# Side-chain requirements of an antibody Fv designed against translation initiation factor IF-1

The starting design is an antibody Fv modelled against bacterial translation initiation factor IF-1, where it lies across the N-terminal segment, a short helix, and a group of strands with a connecting loop. All structures and outcomes described here are computational predictions, untested by experiment.

Target sequence: MANNPLTEANGVVTEALPNTQFRVKLEDGREILAHLGGKMRLYHIKVMPGDNVRLQLSPYDDKGRITFRLK

Starting design: VH: QVQLVQSGAEVKKPGSSVKVSCKASGGTDTDYISNWVRQAPGQGLEWMGGIIFSSGILNYAQKFQGRVTITADKSTSTAYMELSSLRSEDTAVYYCARLPRNPRDYGYGIFVWGQGTTVTVSS VL: QSVLTQPPSASGTPGQRVTISCSGSSSNMLDNDINWYQQLPGTAPKLLIYDNNKRASGVPDRFSGSKSGTSASLAISGLQSEDEADYYCAAIDIFVNRVVFGGGIKLTVL

Structure prediction before any mutation:
């Protein structure tokens, strides 16, 4: 079966923006715009600058979806 | 304005395979997703899989993994879907469809559909 | 298999308002915007609504969409006989390259 895996990355939140968006610096040095994923919103998980996060990356642009808050 | 033109209707025997083509015209983008969706008679729409045209990143629906192969030929702006080990239940209209290159216009909604290709599987 | 759930049929008379529902799992609904498609008999589907509530080009404003939690709705006001068609909701998750359709609903205009 030849499915490509989704692209995931870890990063650190550097800035909180309006509308539950965030600037995140990835481990590879890129800085991207990310939004909070639906499960995190459902469970009211808050994300702040300085938090370590896991993200899914968009295949079209430099955007991400935060899926998990790390410690 | 992108138009998608599909190959013609096919009649196939059980156990064989079919390869449907989908040629795009009027578009120059290489970052769109080419999707394949089928519809059995009297039934709903069923997503089979998709391929990002420029990168070859693909995902197949679980139901079709192992039987479906989706490919793209950038030089001819043509996507292909091949379904193997055909059964009578694979009788359907097969559509190619794509997401827009610019999500501002239609988000990530599929807005361009081919005309459909009827595949009939009978003994 | 993960699908979006729609009632199998609905009906109305010309001039009335009809609401068509769509629901699904949190993963299909919370992370993704909902699109709506109209399929007239013998034709390919046509995009009506994208991003939950935005009308595609050329779609009359009597078609409207909304989404709340794990449920989405398509409303058709001023129902016309040419609105008789099948209607599908869909969730398209670009981050994992996956599309999920609802089972479709046949709308009959009496």
């Amino acid at each position: 079966m030849a499915n490509n895996p989704l692209t995931e990355a870890n990063g650190v939140v550097t800035e909180a923006l309006p509308n539950t968006q965030f600037r995140v610096k990835l481990e590879d040095g890129r800085e991207i715009l990310a939004h909070l994923g639906g499960k995190m919103r459902l469970y009211h998980i808050k994300v702040m600058p300085g938090d370590n996060v896991r993200l899914q990356l968009s295949p079209y642009d430099d955007k991400g979806r935060i899926t998990f808050r790390l410690k | 304005q992108v138009q998608l033109v599909q190959s013609g209707a096919e009649v196939k025997k059980p156990g064989s395979s079919v390869k449907v083509s989908c040629k795009a015209s009027g578009g120059t983008d290489t970052d769109y997703i080419s999707n394949w969706v089928r519809q059995a008679p009297g039934q709903g729409l069923e997503w089979m899989g998709g391929i990002i045209f420029s990168s070859g990143i693909l995902n197949y629906a679980q139901k079709f993994q192992g039987r479906v192969t989706i490919t793209a030929d950038k030089s001819t702006s043509t996507a292909y879907m091949e379904l193997s080990s055909l059964r009578s239940e694979d009788t359907a209209v097969y559509y190619c469809a794509r997401l827009p290159r610019n999500p501002r216009d239609y988000g990530y909604g599929i807005f361009v559909w081919g005309q459909g290709t009827t595949v009939t599987v009978s003994s | 298999q993960s699908v979006l759930t729609q009632p199998p049929s609905a009906s109305g008379t010309p001039g009335q308002r009809v609401t068509i529902s769509c629901s699904g799992s949190s993963s299909n609904m919370l992370d993704n915007d909902i699109n709506w498609y109209q399929q007239l008999p013998g034709t390919a589907p046509k995009l009506l609504i994208y991003d939950n509530n935005k009308r595609a080009s050329g779609v009359p404003d009597r078609f409207s969409g909304s989404k709340s939690g794990t449920s989405a709705s398509l409303a058709i006001s001023g129902l016309q006989s040419e609105d008789e068609a099948d209607y599908y909701c869909a969730a398209i998750d670009i981050f994992v390259n996956r599309v999920v359709f609802g089972g479709g609903i046949k709308l009959t205009v009496l």

Binder residues carry the prefix H: (heavy chain) or L: (light chain), target residues carry none, and numbering is sequential along each chain. In CDR-L3, L:Phe95 rests against His35, Gln56, Leu57, Ser58, Gly64 and Arg65, mostly strand residues, while L:Asp93 forms a salt bridge with Arg65. CDR-L1 meets the helix around Gly38, and CDR-H2 runs beside Asn3 and Asn4. In the target's loop, Pro59 touches H:Ile52, and Tyr60 lies among H:Ile33, H:Tyr108 and L:Ile94. Each step is compared with the current lead, the best design so far, which is initially this one.

(1) Predicted affinity for the H:Gly56His/L:Val96Phe variant goes down. In the current lead, H:Gly56 of CDR-H2 only grazes Asn4, and L:Val96 of CDR-L3 sits against Leu6. Both mutations add a ring and may crowd the N-terminal segment, but the variant cannot be placed reliably on the target, and neither mutation can be blamed alone.

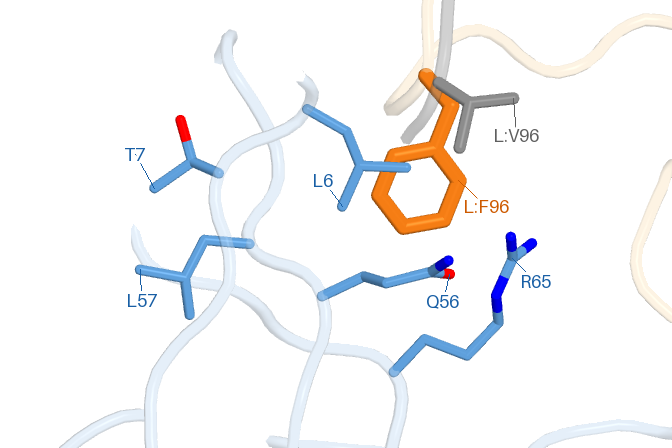
L:Val96Phe overlaid on the earlier pose near Leu6, Gln56 and Arg65, with the old side chain gray, the new one orange and target residues blue. Dashes in these pictures mark polar contacts in a single prediction; a bond that most other predictions lack is treated as absent in the text.

(2) The computed verdict on H:Ile33Val/H:Leu58Thr is that binding worsens. H:Ile33 of CDR-H1 contacts the target's Tyr60, and valine offers that ring one carbon fewer. H:Leu58 of CDR-H2 hydrogen-bonds to Asn4 through its backbone, which threonine could in principle also do. Lost packing and a disturbed backbone are both plausible, and there is no dependable model of the variant to distinguish them.

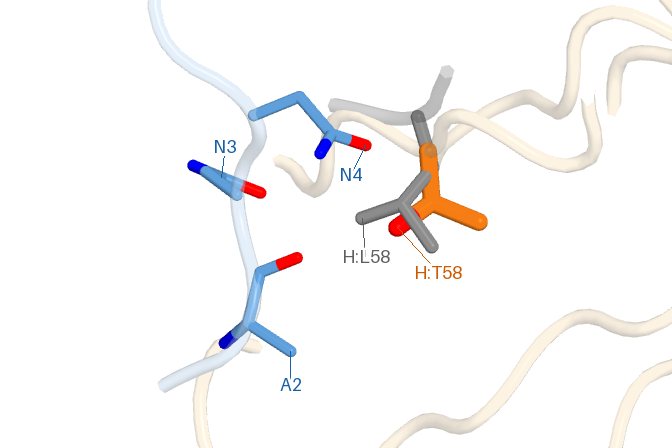
H:Leu58Thr overlaid on the earlier pose beside Ala2, Asn3 and Asn4.

(3) The modelled interaction between the target and the L:Asp31Ser variant suffers. This CDR-L1 aspartate hydrogen-bonds to the backbone of Gly38 and lies against Arg65. Serine's contacts are uncertain, but a shorter, neutral side chain probably suits a site between a helix backbone and an arginine less well than a carboxylate does.

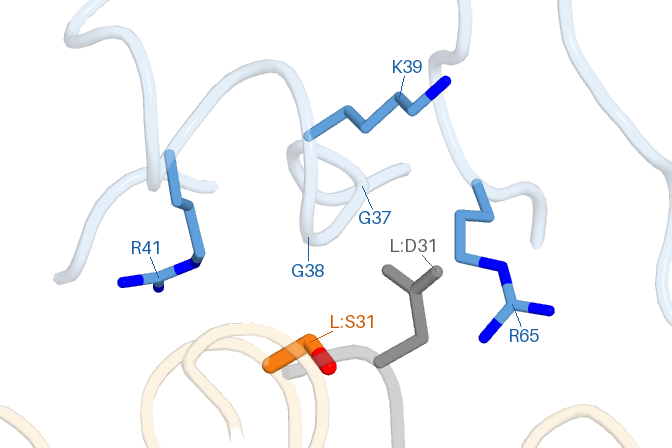
L:Asp31Ser with Gly38, Lys39, Arg41 and Arg65.

(4) For the H:Ile57Val/L:Phe95Pro variant, the predicted strength of binding shrinks sharply. H:Ile57 of CDR-H2 leans on Asn4, while L:Phe95 covers the strand surface. Proline removes the aromatic ring and constrains the backbone, making it the likelier cause on chemical grounds, although the mutations are not separated and the new arrangement is unresolved.

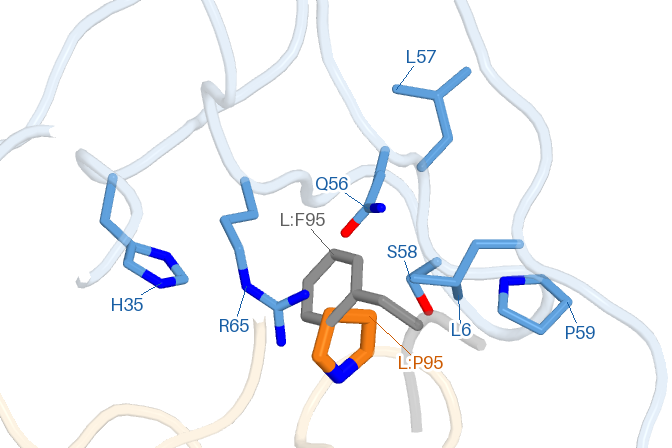
L:Phe95Pro with His35, Gln56, Leu57, Ser58 and Arg65.

(5) If the binder acquires L:Ile94Trp/L:Val96Ile, the complex is expected to be less stable. The original residues flank L:Phe95 and touch the target's Tyr60 and Leu6, respectively. Both replacements are hydrophobic but larger, which suggests limited room around CDR-L3, though no trustworthy structure is available to show a clash.

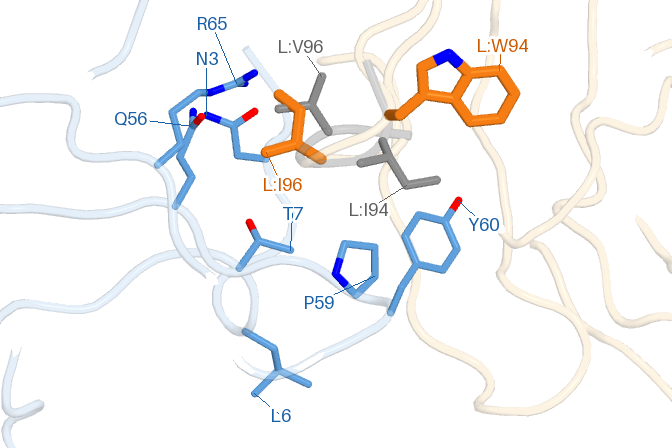
L:Ile94Trp and L:Val96Ile with Leu6, Pro59, Tyr60 and Arg65.

(6) Relative to the current lead, L:Leu30Gly is predicted to make the Fv a far poorer binder. The CDR-L1 leucine lies against Gly38 and Leu42 on the helix, and its backbone hydrogen-bonds to Arg41. The variant's placement is uncertain, but glycine has no side chain to cover this patch and may also loosen the loop.

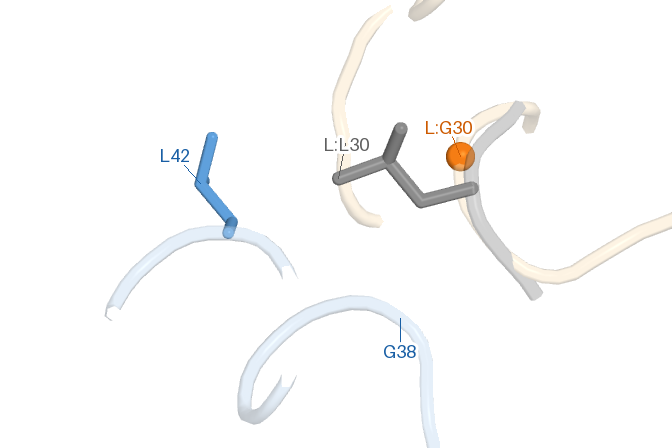
L:Leu30Gly overlaid on the earlier pose beside Gly38 and Leu42.

(7) Predicted affinity for the L:Asp31Gly variant goes down steeply. No clear binding geometry emerges, but glycine cannot supply the aspartate's side-chain hydrogen bond to Gly38 or its reach toward Arg65. The loss is larger than with serine, perhaps because glycine retains no polar side chain and adds flexibility.

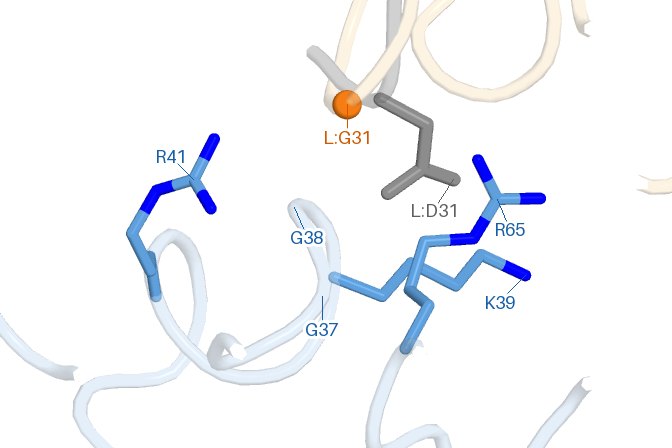
L:Asp31Gly overlaid on the earlier pose near Gly38, Lys39 and Arg65.

(8) With H:Tyr108Met in the binder, the computed verdict is weaker binding. This CDR-H3 tyrosine is among the residues surrounding the target's Tyr60. Where methionine would settle is unknown, but a flexible chain is presumably a poorer partner for that ring than a flat aromatic surface.

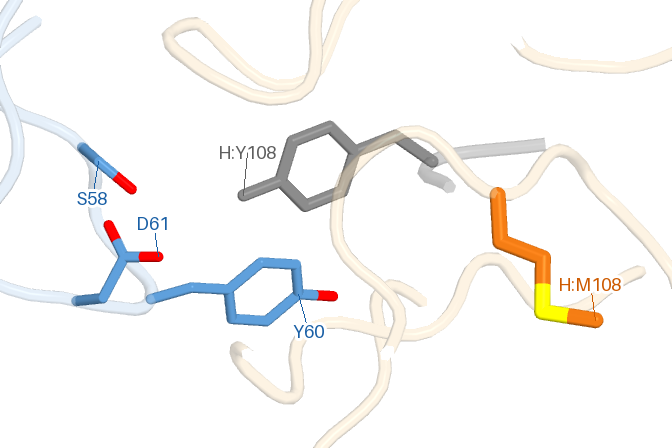
H:Tyr108Met overlaid on the earlier pose near Ser58, Tyr60 and Asp61.

(9) The predicted interaction between the target and the L:Phe95Trp variant suffers. Tryptophan keeps an aromatic ring at the position facing the strands, so aromatic character alone appears insufficient. The surface from His35 to Arg65 may fit a phenyl ring better than the larger indole, whose contacts cannot be assigned.

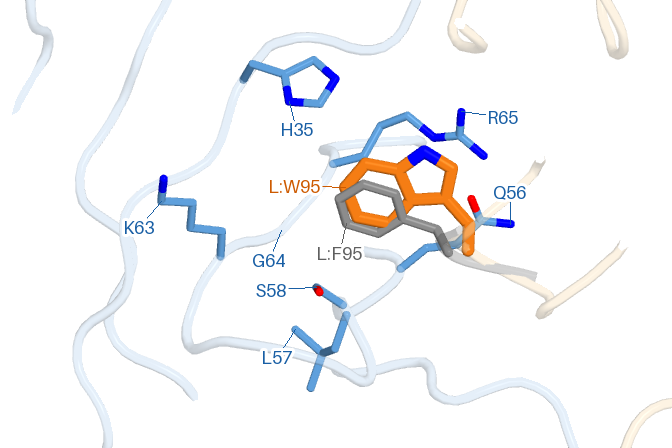
L:Phe95Trp with His35, Gln56, Leu57, Gly64 and Arg65.

(10) For the H:Asn59Gly variant, the predicted strength of binding grows. The CDR-H2 asparagine hydrogen-bonds to Asn3, whereas glycine merely brushes Asn4. The backbone hydrogen bond from framework residue H:Tyr60 to Asn3 also disappears, while L:Asp31 gains a salt bridge with Arg65. Removing the side chain may let the Fv settle differently, trading bonds at the N-terminal segment for a charge pair elsewhere. This variant becomes the current lead.

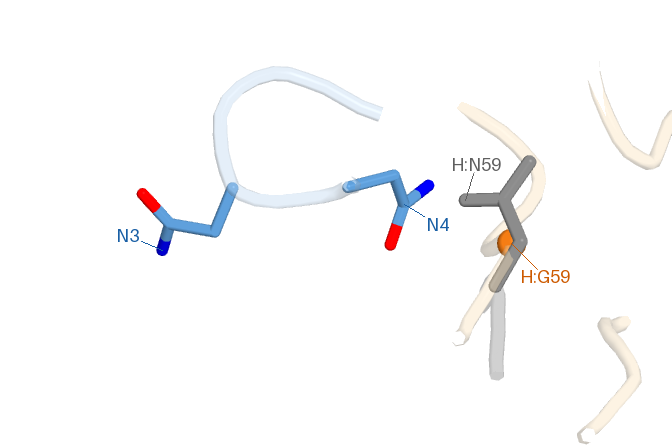
H:Asn59Gly with Asn3 and Asn4.

(11) If the binder acquires L:Asp31Arg, the complex is expected to be much less stable. In the current lead the aspartate both bonds to the Gly38 backbone and pairs with Arg65. Arginine would bring a long, positive side chain toward another positive charge, so repulsion and crowding are reasonable inferences, although the variant has no well-defined pose.

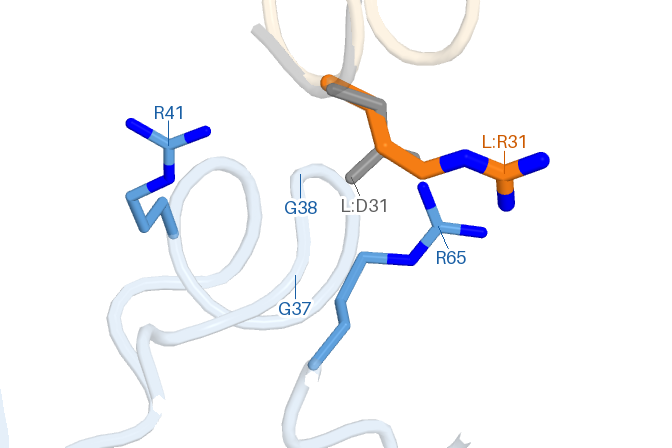
L:Asp31Arg overlaid on the earlier pose near Gly38, Arg41 and Arg65.

(12) Relative to the current lead, L:Asp31Gly/L:Arg98Tyr is predicted to make the Fv a far poorer binder. The aspartate serving Gly38 and Arg65 is again removed, now together with a CDR-L3 arginine that touches Met1. The new contacts are undetermined. Given step 7, glycine could account for the whole loss, so little can be concluded about the tyrosine.

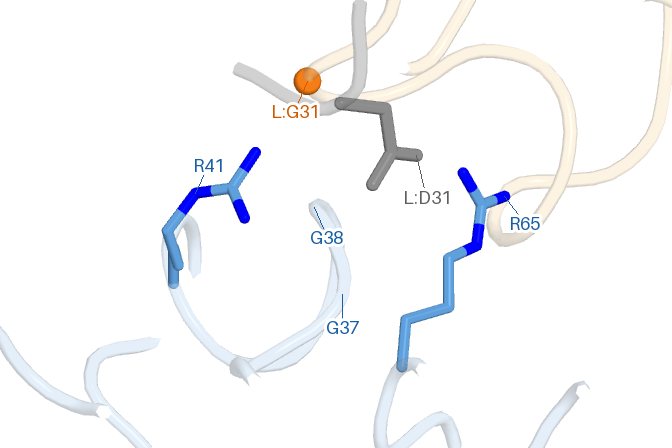
L:Asp31Gly with Gly37, Gly38, Arg41 and Arg65.

(13) Predicted affinity for the L:Leu30Gln/L:Phe95Leu variant falls a long way. L:Leu30 in the current lead covers Gly38, Arg41 and Leu42, and L:Phe95 covers the strands. Glutamine makes the first position polar, and leucine removes the flat ring from the second. Either could weaken nonpolar packing, but their shares are unknown and the complex cannot be modelled with confidence.

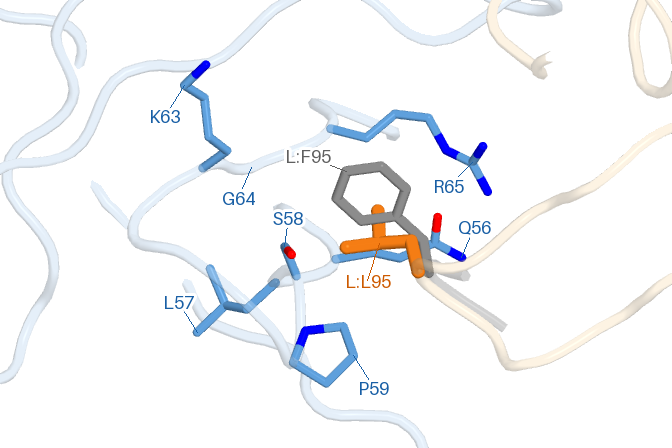
L:Phe95Leu overlaid on the earlier pose near Gln56, Leu57, Ser58 and Arg65.

(14) The computed verdict on H:Asp31Asn is that binding improves. This aspartate, in CDR-H1, makes no lasting contact with the target, whereas asparagine hydrogen-bonds to the backbone of the target's Tyr60. An amide can donate a hydrogen bond where a carboxylate cannot, which probably explains the gain at almost unchanged size. The mutation joins H:Asn59Gly in the current lead.

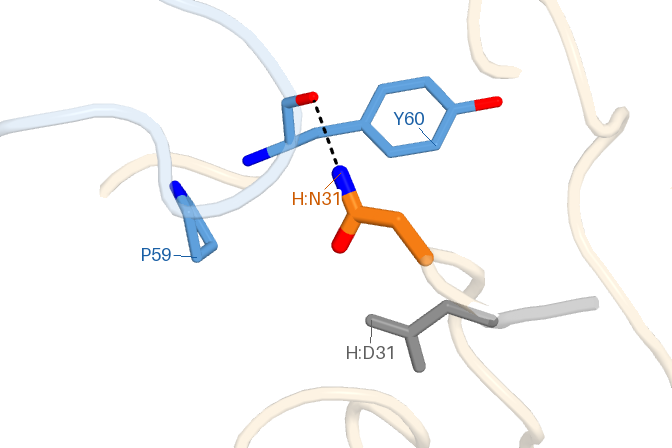
H:Asp31Asn with the target's Pro59 and Tyr60.

(15) The modelled interaction between the target and the H:Pro100Leu variant is essentially unaffected. The backbone of this CDR-H3 proline hydrogen-bonds to the target's Tyr60, while leucine has no persistent contact. Elsewhere, H:Asn31 comes to rest against Tyr60 and H:Arg101 gains a salt bridge with Asp61. Gains and losses seem to cancel, and the mutation is not carried forward.

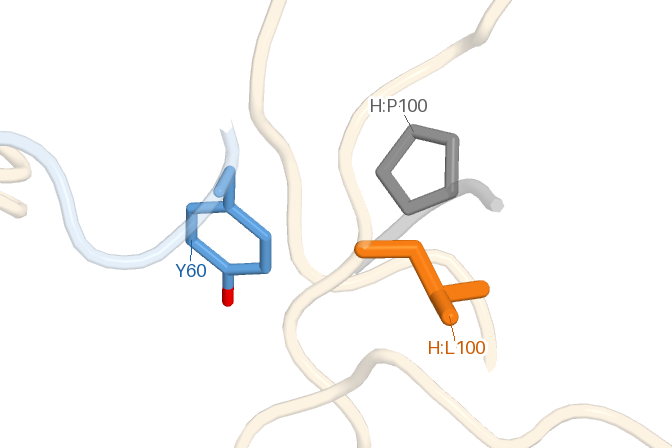
H:Pro100Leu with the target's Tyr60.

(16) For the H:Pro100Ser/L:Asn97Leu variant, the predicted strength of binding grows. Serine gives up the proline's backbone hydrogen bond and only skims the target's Tyr60. In CDR-L3, leucine reaches Pro59, where asparagine has no steady partner. H:Asn31 and H:Ile52 gain packing against Tyr60, the former also gaining a backbone hydrogen bond to it. In exchange, L:Ser26 leaves Leu42, L:Ser27 leaves Lys39, and L:Asp31 loses its salt bridge with Arg65. Closer engagement of the loop appears to outweigh these losses, though neither mutation can be credited alone. Both are kept.

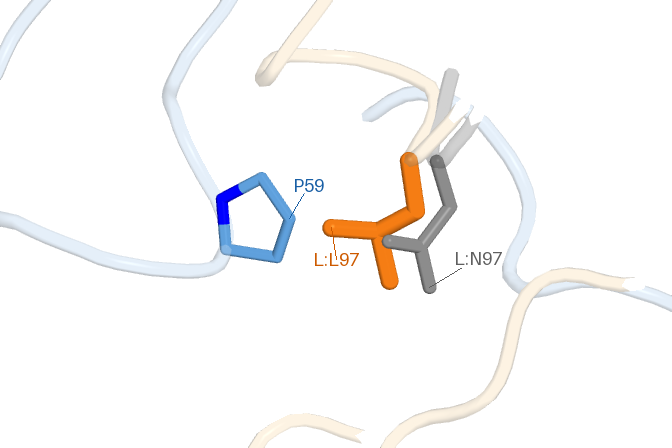
L:Asn97Leu beside Pro59, with the earlier binder overlaid on the variant's pose.

The best design overall is that of step 16, which carries H:Asp31Asn/H:Asn59Gly/H:Pro100Ser/L:Asn97Leu. It is predicted to bind far better than the starting design, and its interface is modelled with moderate confidence.

Final design: VH: QVQLVQSGAEVKKPGSSVKVSCKASGGTDTNYISNWVRQAPGQGLEWMGGIIFSSGILGYAQKFQGRVTITADKSTSTAYMELSSLRSEDTAVYYCARLSRNPRDYGYGIFVWGQGTTVTVSS VL: QSVLTQPPSASGTPGQRVTISCSGSSSNMLDNDINWYQQLPGTAPKLLIYDNNKRASGVPDRFSGSKSGTSASLAISGLQSEDEADYYCAAIDIFVLRVVFGGGIKLTVL

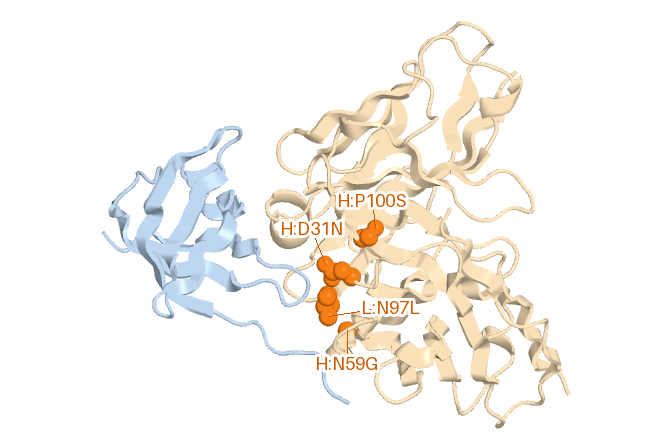
The whole final complex, with the target pale blue, the binder pale orange and side chains that differ from the start as orange spheres.

On the strands and helix of IF-1, the predictions favor three light-chain anchors: phenylalanine at L:95 against the strands, a nonpolar side chain such as leucine at L:30 against Gly38 and Leu42, and aspartate at L:31 between the Gly38 backbone and Arg65. That aspartate's hydrogen bond persists in every lead, whereas its salt bridge does not. L:Asp93 pairs with Arg65 in both the starting and final designs, although it is never varied.

Around the target's Pro59, Tyr60 and Asp61, the predictions favor a neutral amide over a carboxylate at H:31, and tyrosine over methionine at H:108. The best design surrounds this loop with aliphatic residues at H:33, H:52, H:57, L:94 and L:97, and pairs H:Arg101 with Asp61, albeit near the like charge of Lys63. At the N-terminal segment, H:Leu58 keeps its backbone pairing with Asn4, and glycine is preferred to asparagine at H:59. The changes to avoid are removing or reversing the charge at L:31, stripping the side chain from L:30, and replacing the phenyl ring at L:95. Extra bulk at L:94 and L:96 also looks unfavorable, though that evidence comes only from paired mutations.